Mutational analysis of a minibinder against a Trichinella nativa BTB/POZ domain protein

The target is a putative BTB/POZ domain protein from Trichinella nativa, and the sequence used here may represent only one domain of it.

Target sequence: MADSQDDLSTSAEECSPVNQNCILMRTAQRLEEFYRKGLMCDVCLITGHKRIQAHRVVLAAASDYFHALFTTNMKESLSDEVHIGSIDPDILEAIITYCYSGVIEVNEMNVENLFQGASMLQVPSVVDRCSELLIEKLHPSNCIGIRSFADRNGCDVLMDAAEKFVYVSK

The binding site is largely helical. One stretch of the target presents I23, L24, R26, T27, R30, L31 and F34, and other helical segments contribute R56, V57, A60, H67, F70 and T71. The loop residues M40, C41, H55 and D80 and the strand residue D42 complete the site.

Starting binder sequence: SQEDQEEAMMVQYLAFIQIVVAEETKNPAKRKRILSKTLKKLEKALKKHPNSKALKQLIEFVKEALAQ

The predicted pose of the binder on its target:
């Protein structure tokens, strides 16, 4: 019985699950480096006076808003620029950077704007981080306000936590 | 179509993976083979998506790497 064999495996080393995970992690790190250097970017996000160069495939993977935007069939008129005017430029940049790094600073100063921006862009991991901080920061002095915020933004997890806190704190 | 744009994005992502694999491949002949296969896949995808800047930029990068 004669078998045809591929001679690609000369070293006899198999790609283990750990090695595969390492290459995917290194690829993500390399794409973040490209982002920071502006290399191979294929879209520019315009927000006020700020311009953010990015990669469509990364944004679409992290954000259902961008996924829908970049997969719409728009022949010859597909723009290299995307205008996003409803999100604070610094908030937008933080969310875009998060798409590459998986790291975002969430604090009391930015949490509400970040929640709303990530909700608009449909980046649920950031929305969840913001909700977790707001729940963590619940206090008698702010719990009515946090409940109102959750109601306005339709966040059931935050609403449930805030209502329980209001009930216990009466 | 949406399916066509998703396919183009998958090809782009797989190409990024193969570029990193090639960069970490010490054997020059194997590295060149990886890049050549990647280039063929990118060129095939570009025919289906001739206005894709992402595919054009990746093709240019791979061609430059092959020329070294």

This 68-residue minibinder lays helix 1 along the helical part of the site, while helix 3 meets target M40, C41, D42 and D80. All structures and effects described here are computed predictions rather than measurements. Each variant is built on, and compared with, the working design, which is the best design up to that point. Mutations always refer to the binder.

(1) Binding of this binder to the target, given Q57Y, is predicted to drop. In helix 3, Q57 rests against target M40 and forms a hydrogen bond to the backbone of target C41. Tyrosine gives up both interactions and lies against target D42 instead. The rigid ring seems a poor fit for this loop, and the starting design is retained.

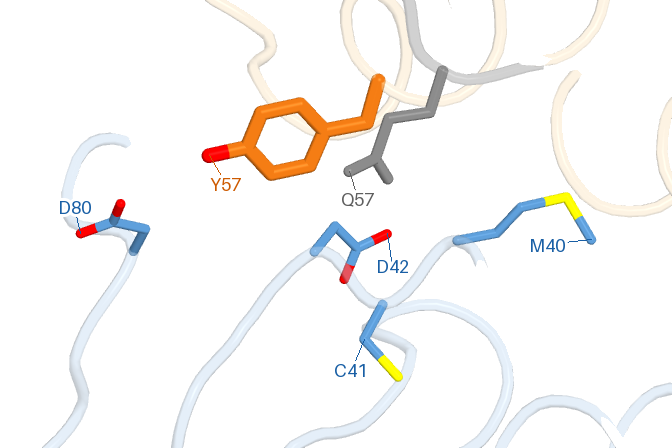
Close-up of Q57Y beside target M40, C41, D42 and D80, with the old side chain in gray, the new one in orange and target residues in blue. These views use one predicted model apiece and draw its polar contacts as dashes; the description keeps to bonds found in a majority of the models.

(2) The Q5G+Q57H variant is predicted to show weaker binding than the working design. Histidine preserves the hydrogen bond to target C41 but, like tyrosine, exchanges target M40 for D42. In helix 1, glycine removes most of the contact between position 5 and target T71, which binder Q2 also leaves, although binder F16 gains target V57. Either mutation could be responsible, and neither is kept.

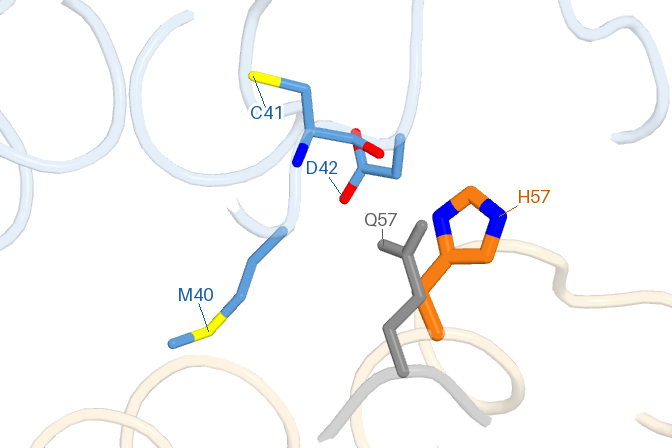
Close-up of Q57H with target M40, C41 and D42.

(3) If the binder undergoes F61N, its complex with the target is expected to form less readily. F61, in helix 3, lies against target M40, and with asparagine in its place the binder cannot be positioned reliably. A small polar amide probably cannot replace the nonpolar surface that the ring offers to methionine. F61 stays.

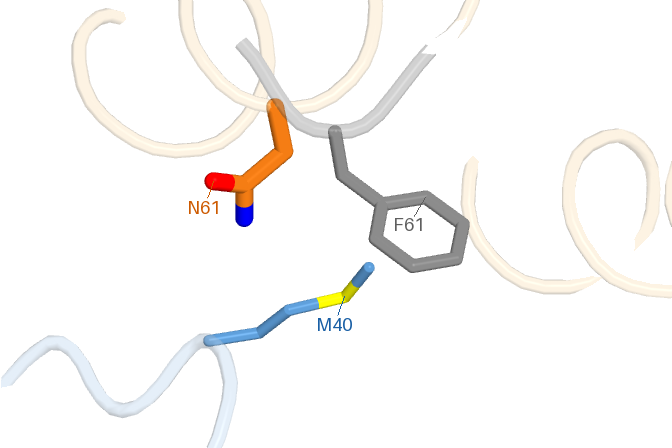
Close-up of F61N with target M40.

(4) With M9L, predicted binding rises. In helix 1, M9 touches target V57, A60 and F70, whereas leucine touches R56 and V57. Further along the helix, binder Y13 and F16 both come into contact with target V57. The shorter, branched side chain may let the helix settle more closely around this valine. M9L enters the working design.

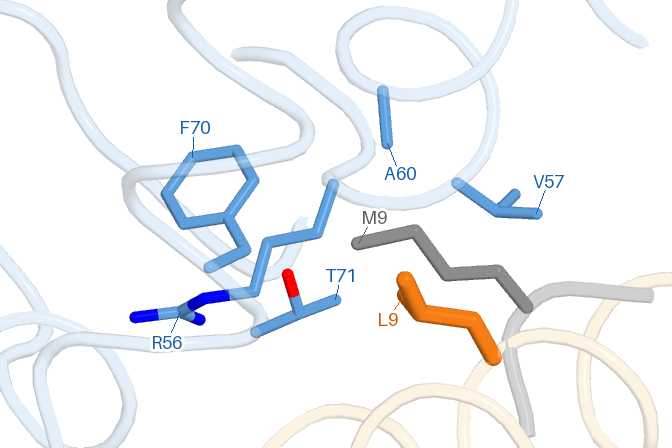
Close-up of M9L with target R56, V57, A60, F70 and T71.

(5) The E24N+K30I+A54M variant is expected to bind far more weakly than the working design. No dependable pose is obtained, so only the former contacts can be described. E24 in helix 1 forms a salt bridge with target R26, A54 in helix 3 sits against target D42, and K30 in helix 2 has no lasting contact. Removing the charge pair is a plausible cause, but the three effects cannot be separated. The variant is discarded.

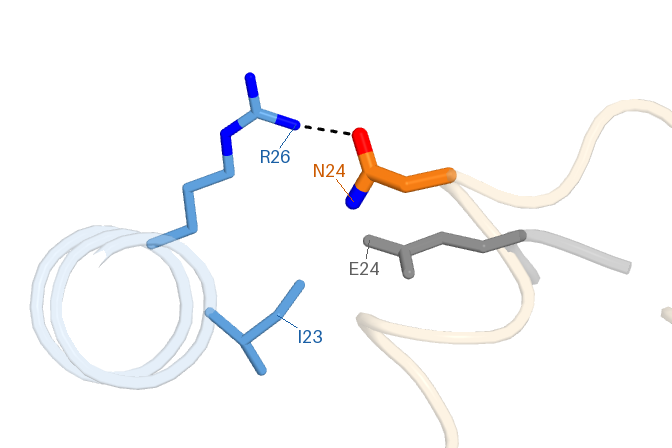
Close-up of E24N with target I23 and R26.

(6) If the binder undergoes V21I+K53E+L58F, the complex is predicted to form much less readily. Again its geometry is uncertain. In the working design, V21 in helix 1 contacts target I23, while in helix 3 K53 grazes target C41, D42 and D80, and L58 grazes M40. Glutamate near two aspartates could be repelled, and the larger side chains could cause crowding. None of the mutations is adopted.

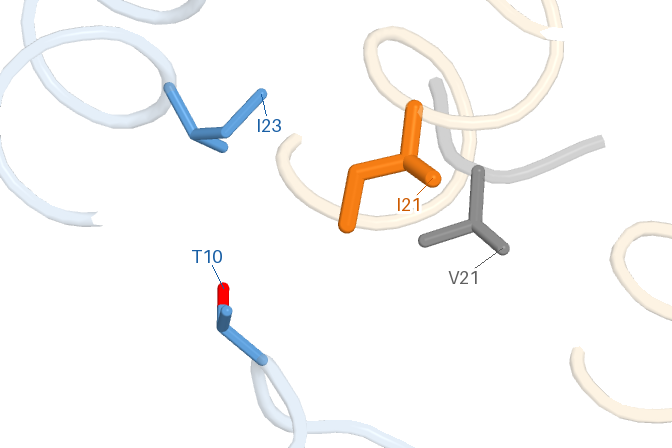
Close-up of V21I with target T10 and I23.

(7) Computed binding, given N51D, stays about level. This loop position makes no steady contact with the target as either asparagine or aspartate, which may explain why the added charge matters little. The distant binder residue Q2 loses a contact with target T72, without evident cost. The working design keeps N51.

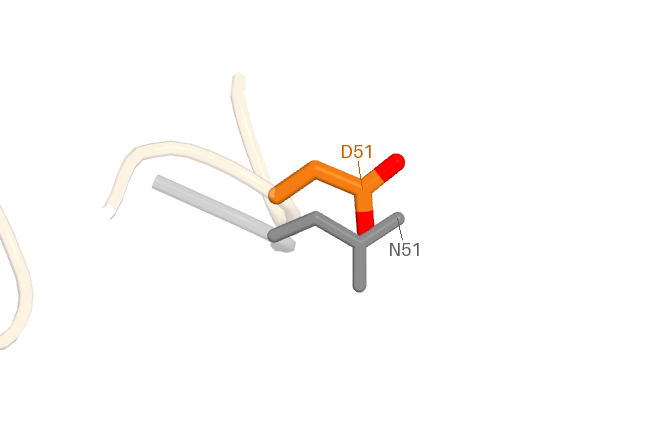
Close-up of N51D, with no target residue near enough to be drawn.

(8) The Q57L+F61Y variant is predicted to show stronger binding than the working design. Leucine forfeits the hydrogen bond to target C41 but lies against both M40 and D42, and tyrosine maintains the ring contact with M40. Binder Q2 again loses target T72. A more hydrophobic cover for the methionine may outweigh the lost hydrogen bond, although the gain cannot be assigned to either mutation alone. Both are carried forward.

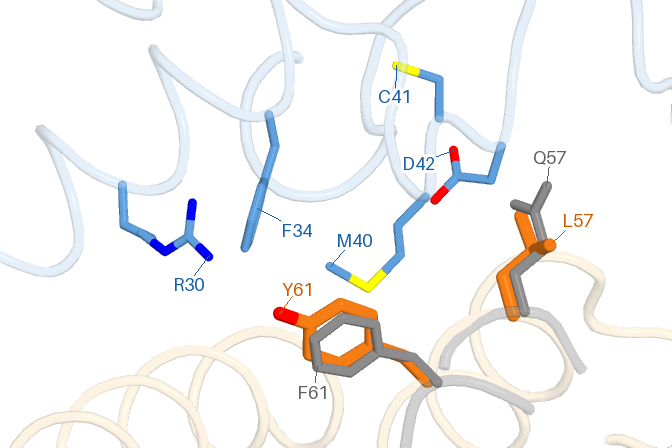
Close-up of Q57L+F61Y with target R30, F34, M40, C41 and D42.

(9) If the binder undergoes S1Y+F16E+E24Y, the complex is expected to form far less readily. The variant cannot be placed with confidence. S1, at the binder's N terminus, only brushes target T71 and N73, but F16 in helix 1 occupies a hydrophobic patch made of target L31, F34, M40 and V57. Burying a carboxylate there is likely to be costly, and tyrosine at 24 cannot form the salt bridge to target R26. The working design is unchanged.

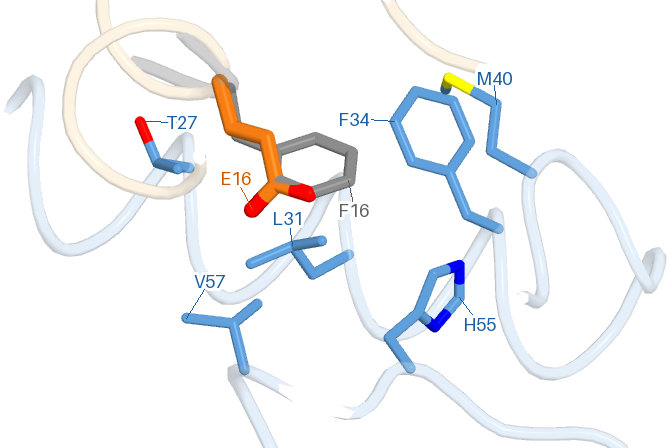
Close-up of F16E, with the variant laid onto the earlier design's pose, among target T27, L31, F34, M40, H55 and V57.

(10) Binding to the target, given Q12T+Y13W+I17V, is predicted to rise. All three positions lie in helix 1. Q12 only skims target D42 and V57, whereas threonine sits against V57. Position 13 moves from target V57 to T27 and L31 on becoming tryptophan, and valine at 17 retains the contact with T27. Together they appear to cover the nonpolar middle of the site more fully, and all three join the working design.

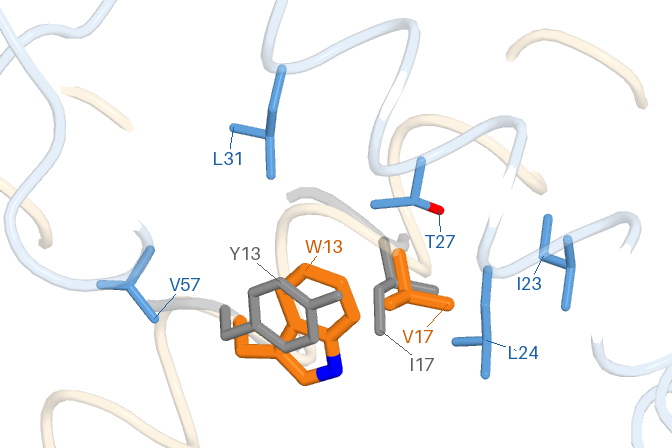
Close-up of Y13W+I17V with target I23, L24, T27, L31 and V57.

(11) The R33Q variant should, by prediction, bind on a par with the working design. Position 33 lies in helix 2, and neither arginine nor glutamine engages the target consistently. The positive charge therefore seems dispensable, but removing it brings no advantage, and R33 remains.

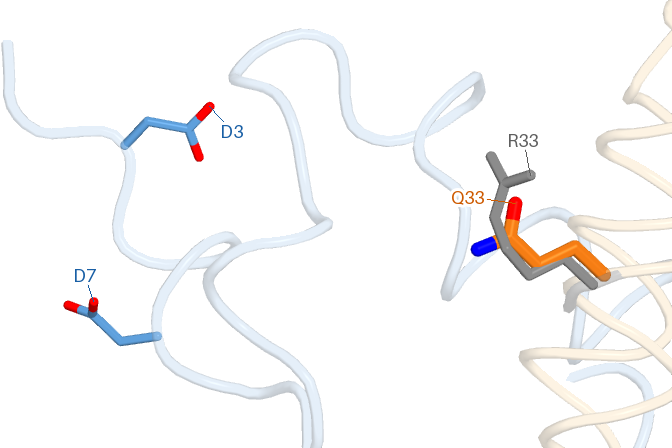
Close-up of R33Q with target D3 and D7.

(12) If the binder undergoes V17Q, the complex is predicted to form about as readily as before. Valine contacts target T27, while the longer glutamine reaches I23. Binder W13 gains target V57 and binder V20 loses target T27. These shifts may offset one another, and they suggest that position 17 can accommodate a polar side chain. Valine is retained.

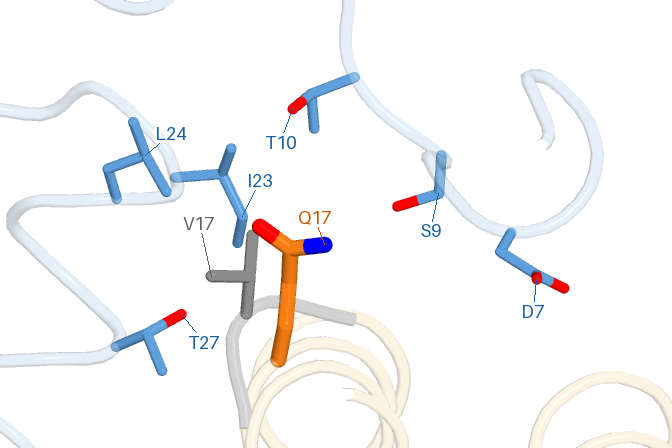
Close-up of V17Q with target D7, S9, T10, I23, L24 and T27.

(13) Given F16L+L57Q, modelled binding drops sharply. Leucine at 16 keeps target L31 but no longer reaches F34, M40 or V57. Glutamine at 57 makes only glancing contact with target M40 and C41, without recovering its earlier hydrogen bond. Both helices thus withdraw from the methionine, which may account for the size of the loss. The pair is rejected.

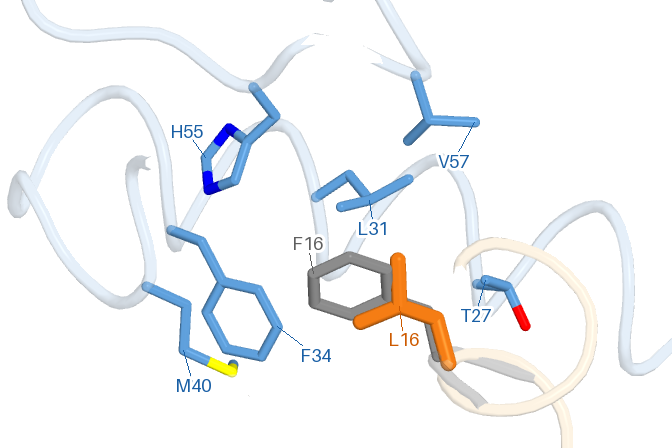
Close-up of F16L with target T27, L31, F34, M40, H55 and V57.

(14) The E6D+L9F+L57R variant is expected to bind much more weakly than the working design. In helix 1, aspartate keeps the hydrogen bond to target H67 but loses T71, and phenylalanine adds target A60, F70 and T71 to the contacts at position 9. Arginine at 57 retains target M40 but not D42. Binder K53 also leaves target D42, while binder K30 gains a salt bridge with target D7. This mixture of gains and losses does not explain so large a decline. The variant is set aside.

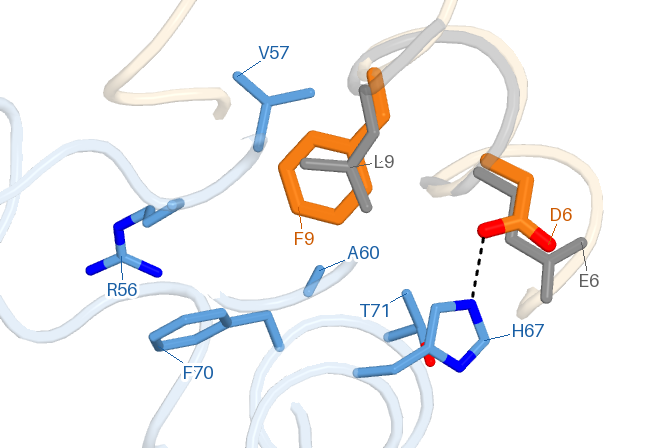
Close-up of E6D+L9F with target R56, V57, A60, H67, F70 and T71.

(15) If the binder undergoes A54L+L58Y, the complex is expected to form less readily. Leucine at 54 stays against target D42. Tyrosine at 58, replacing a marginal contact with target M40, forms hydrogen bonds to the M40 backbone and to D42. Binder Y61 also bonds to the target C41 backbone, and binder F16 reaches target H55. However, binder T12 loses target V57, and binder K53 loses both target D42 and its salt bridge with D80. The added bulk may displace helix 3, and neither mutation is kept.

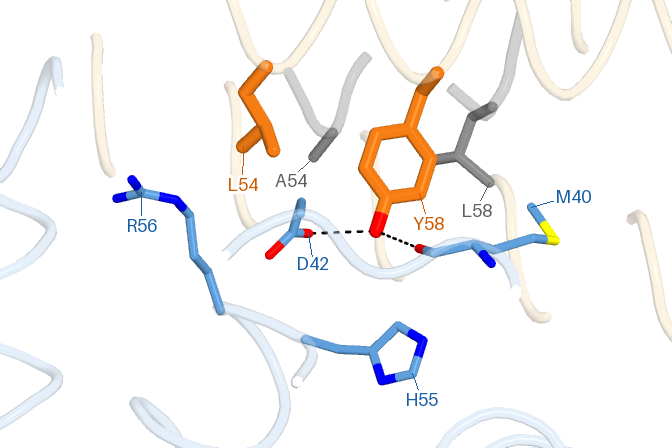
Close-up of A54L+L58Y with target M40, D42, H55 and R56.

(16) Predicted binding, given L57E, drops steeply. Leucine lies against target M40 and D42, but glutamate scarcely reaches these residues or C41. The likely causes are the loss of nonpolar contact with the methionine and repulsion from the aspartate. As a single mutation, this shows the sensitivity of position 57 directly. L57 stays.

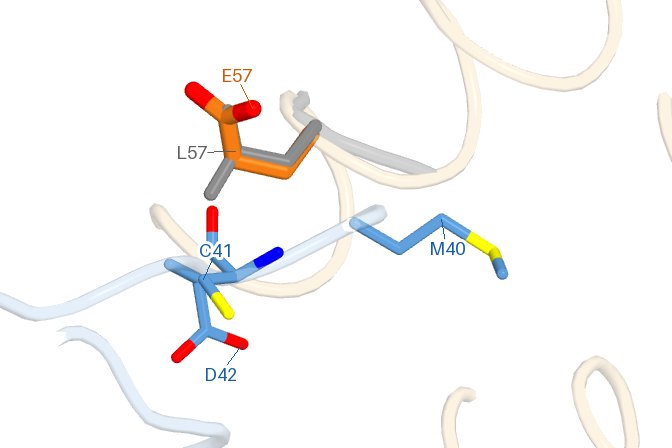
Close-up of L57E, with the old binder laid onto the new pose, beside target M40, C41 and D42.

(17) The Q2Y variant is predicted to show binding on a par with the working design. At the start of helix 1, glutamine touches target T71, and tyrosine extends this contact to H67. Extra surface at this edge of the interface seems to contribute little, so Q2 is retained.

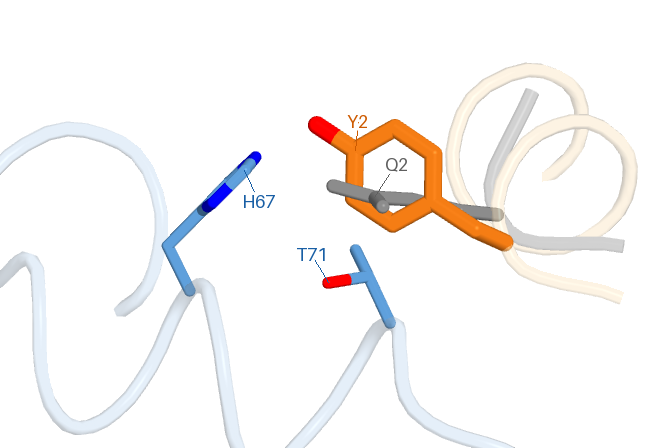
Close-up of Q2Y with target H67 and T71.

(18) If the binder undergoes A54G, the complex is computed to form about as readily. Removing the methyl group leaves only a faint contact with target D42, which suggests that the alanine supplies little of the interaction. The working design keeps A54.

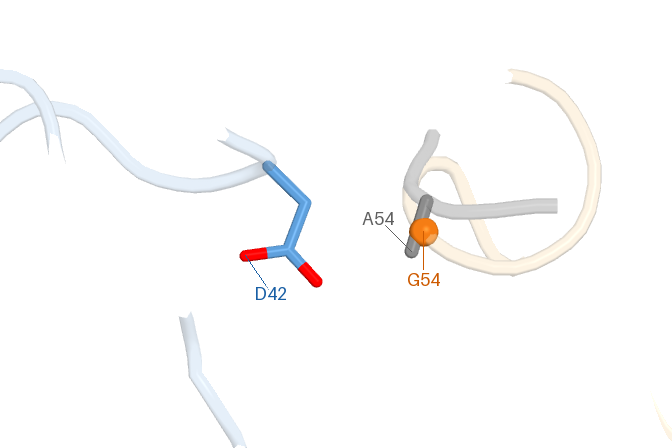
Close-up of A54G with target D42.

(19) Binding to the target, given E24I, is predicted to fall markedly. Isoleucine lies against target I23 and R26 but cannot form the salt bridge that glutamate makes with R26. Binder V17 also loses target T27, and binder V20 loses target I23. The charge pair probably holds this end of helix 1 in place, a reading consistent with the variants containing E24N and E24Y. E24 is retained.

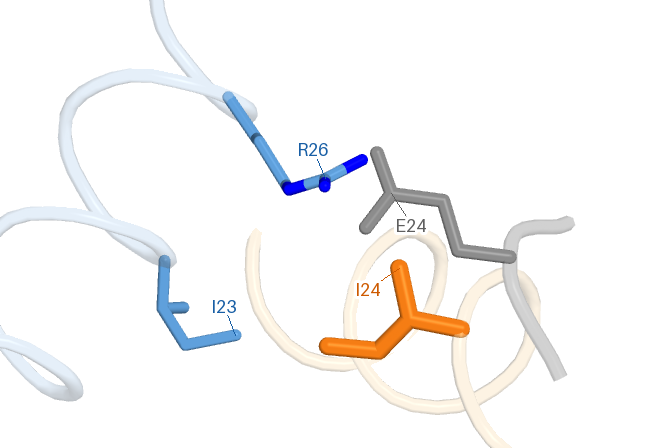
Close-up of E24I with target I23 and R26.

The best design overall is the one reached in variant 10, which carries M9L+Q12T+Y13W+I17V+Q57L+F61Y. Its interface is modelled with confidence, and it is predicted to bind far better than the starting design.

Final binder sequence: SQEDQEEALMVTWLAFVQIVVAEETKNPAKRKRILSKTLKKLEKALKKHPNSKALKLLIEYVKEALAQ

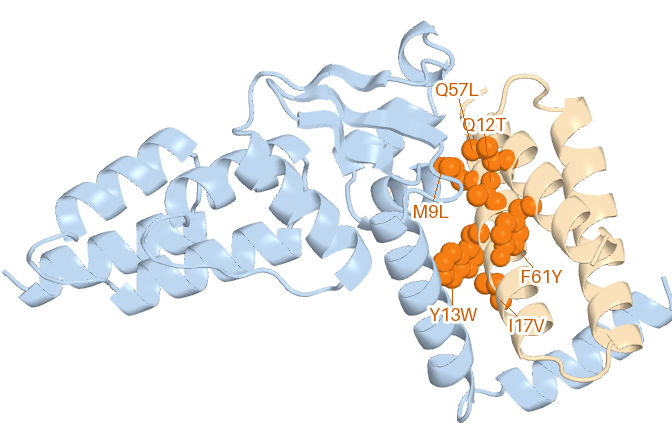
The whole final complex, with the target in pale blue, the binder in pale orange and the side chains that differ from the start as orange spheres.

The predictions favor a hydrophobic centre flanked by complementary polar groups. On helix 1, they favor leucine at 9 beside target R56 and V57, and phenylalanine at 16 against target L31, F34, M40 and V57. Threonine at 12 and tryptophan at 13, introduced together with V17, extend this surface over target V57, T27 and L31, while binder V20 and V21 cover target I23. On helix 3, leucine at 57 and an aromatic ring at 61 suit target M40.

At the margins, the best supported requirement is an acidic residue at 24, paired with target R26. The final model also pairs binder E23 with target R30, binder K53 with target D80 and binder E6 with target H67, although none of these is tested alone. Binder positions 2, 17, 33, 51 and 54 each tolerate a single substitution with little predicted change.

The predictions argue against glutamate or tyrosine at 57, asparagine at 61 and loss of the charge at 24. Less directly, since other mutations accompany them, they disfavor a smaller or charged side chain at 16 and added bulk at 54 and 58. New contacts appear to be of little value when they displace those around target M40, V57 and R26.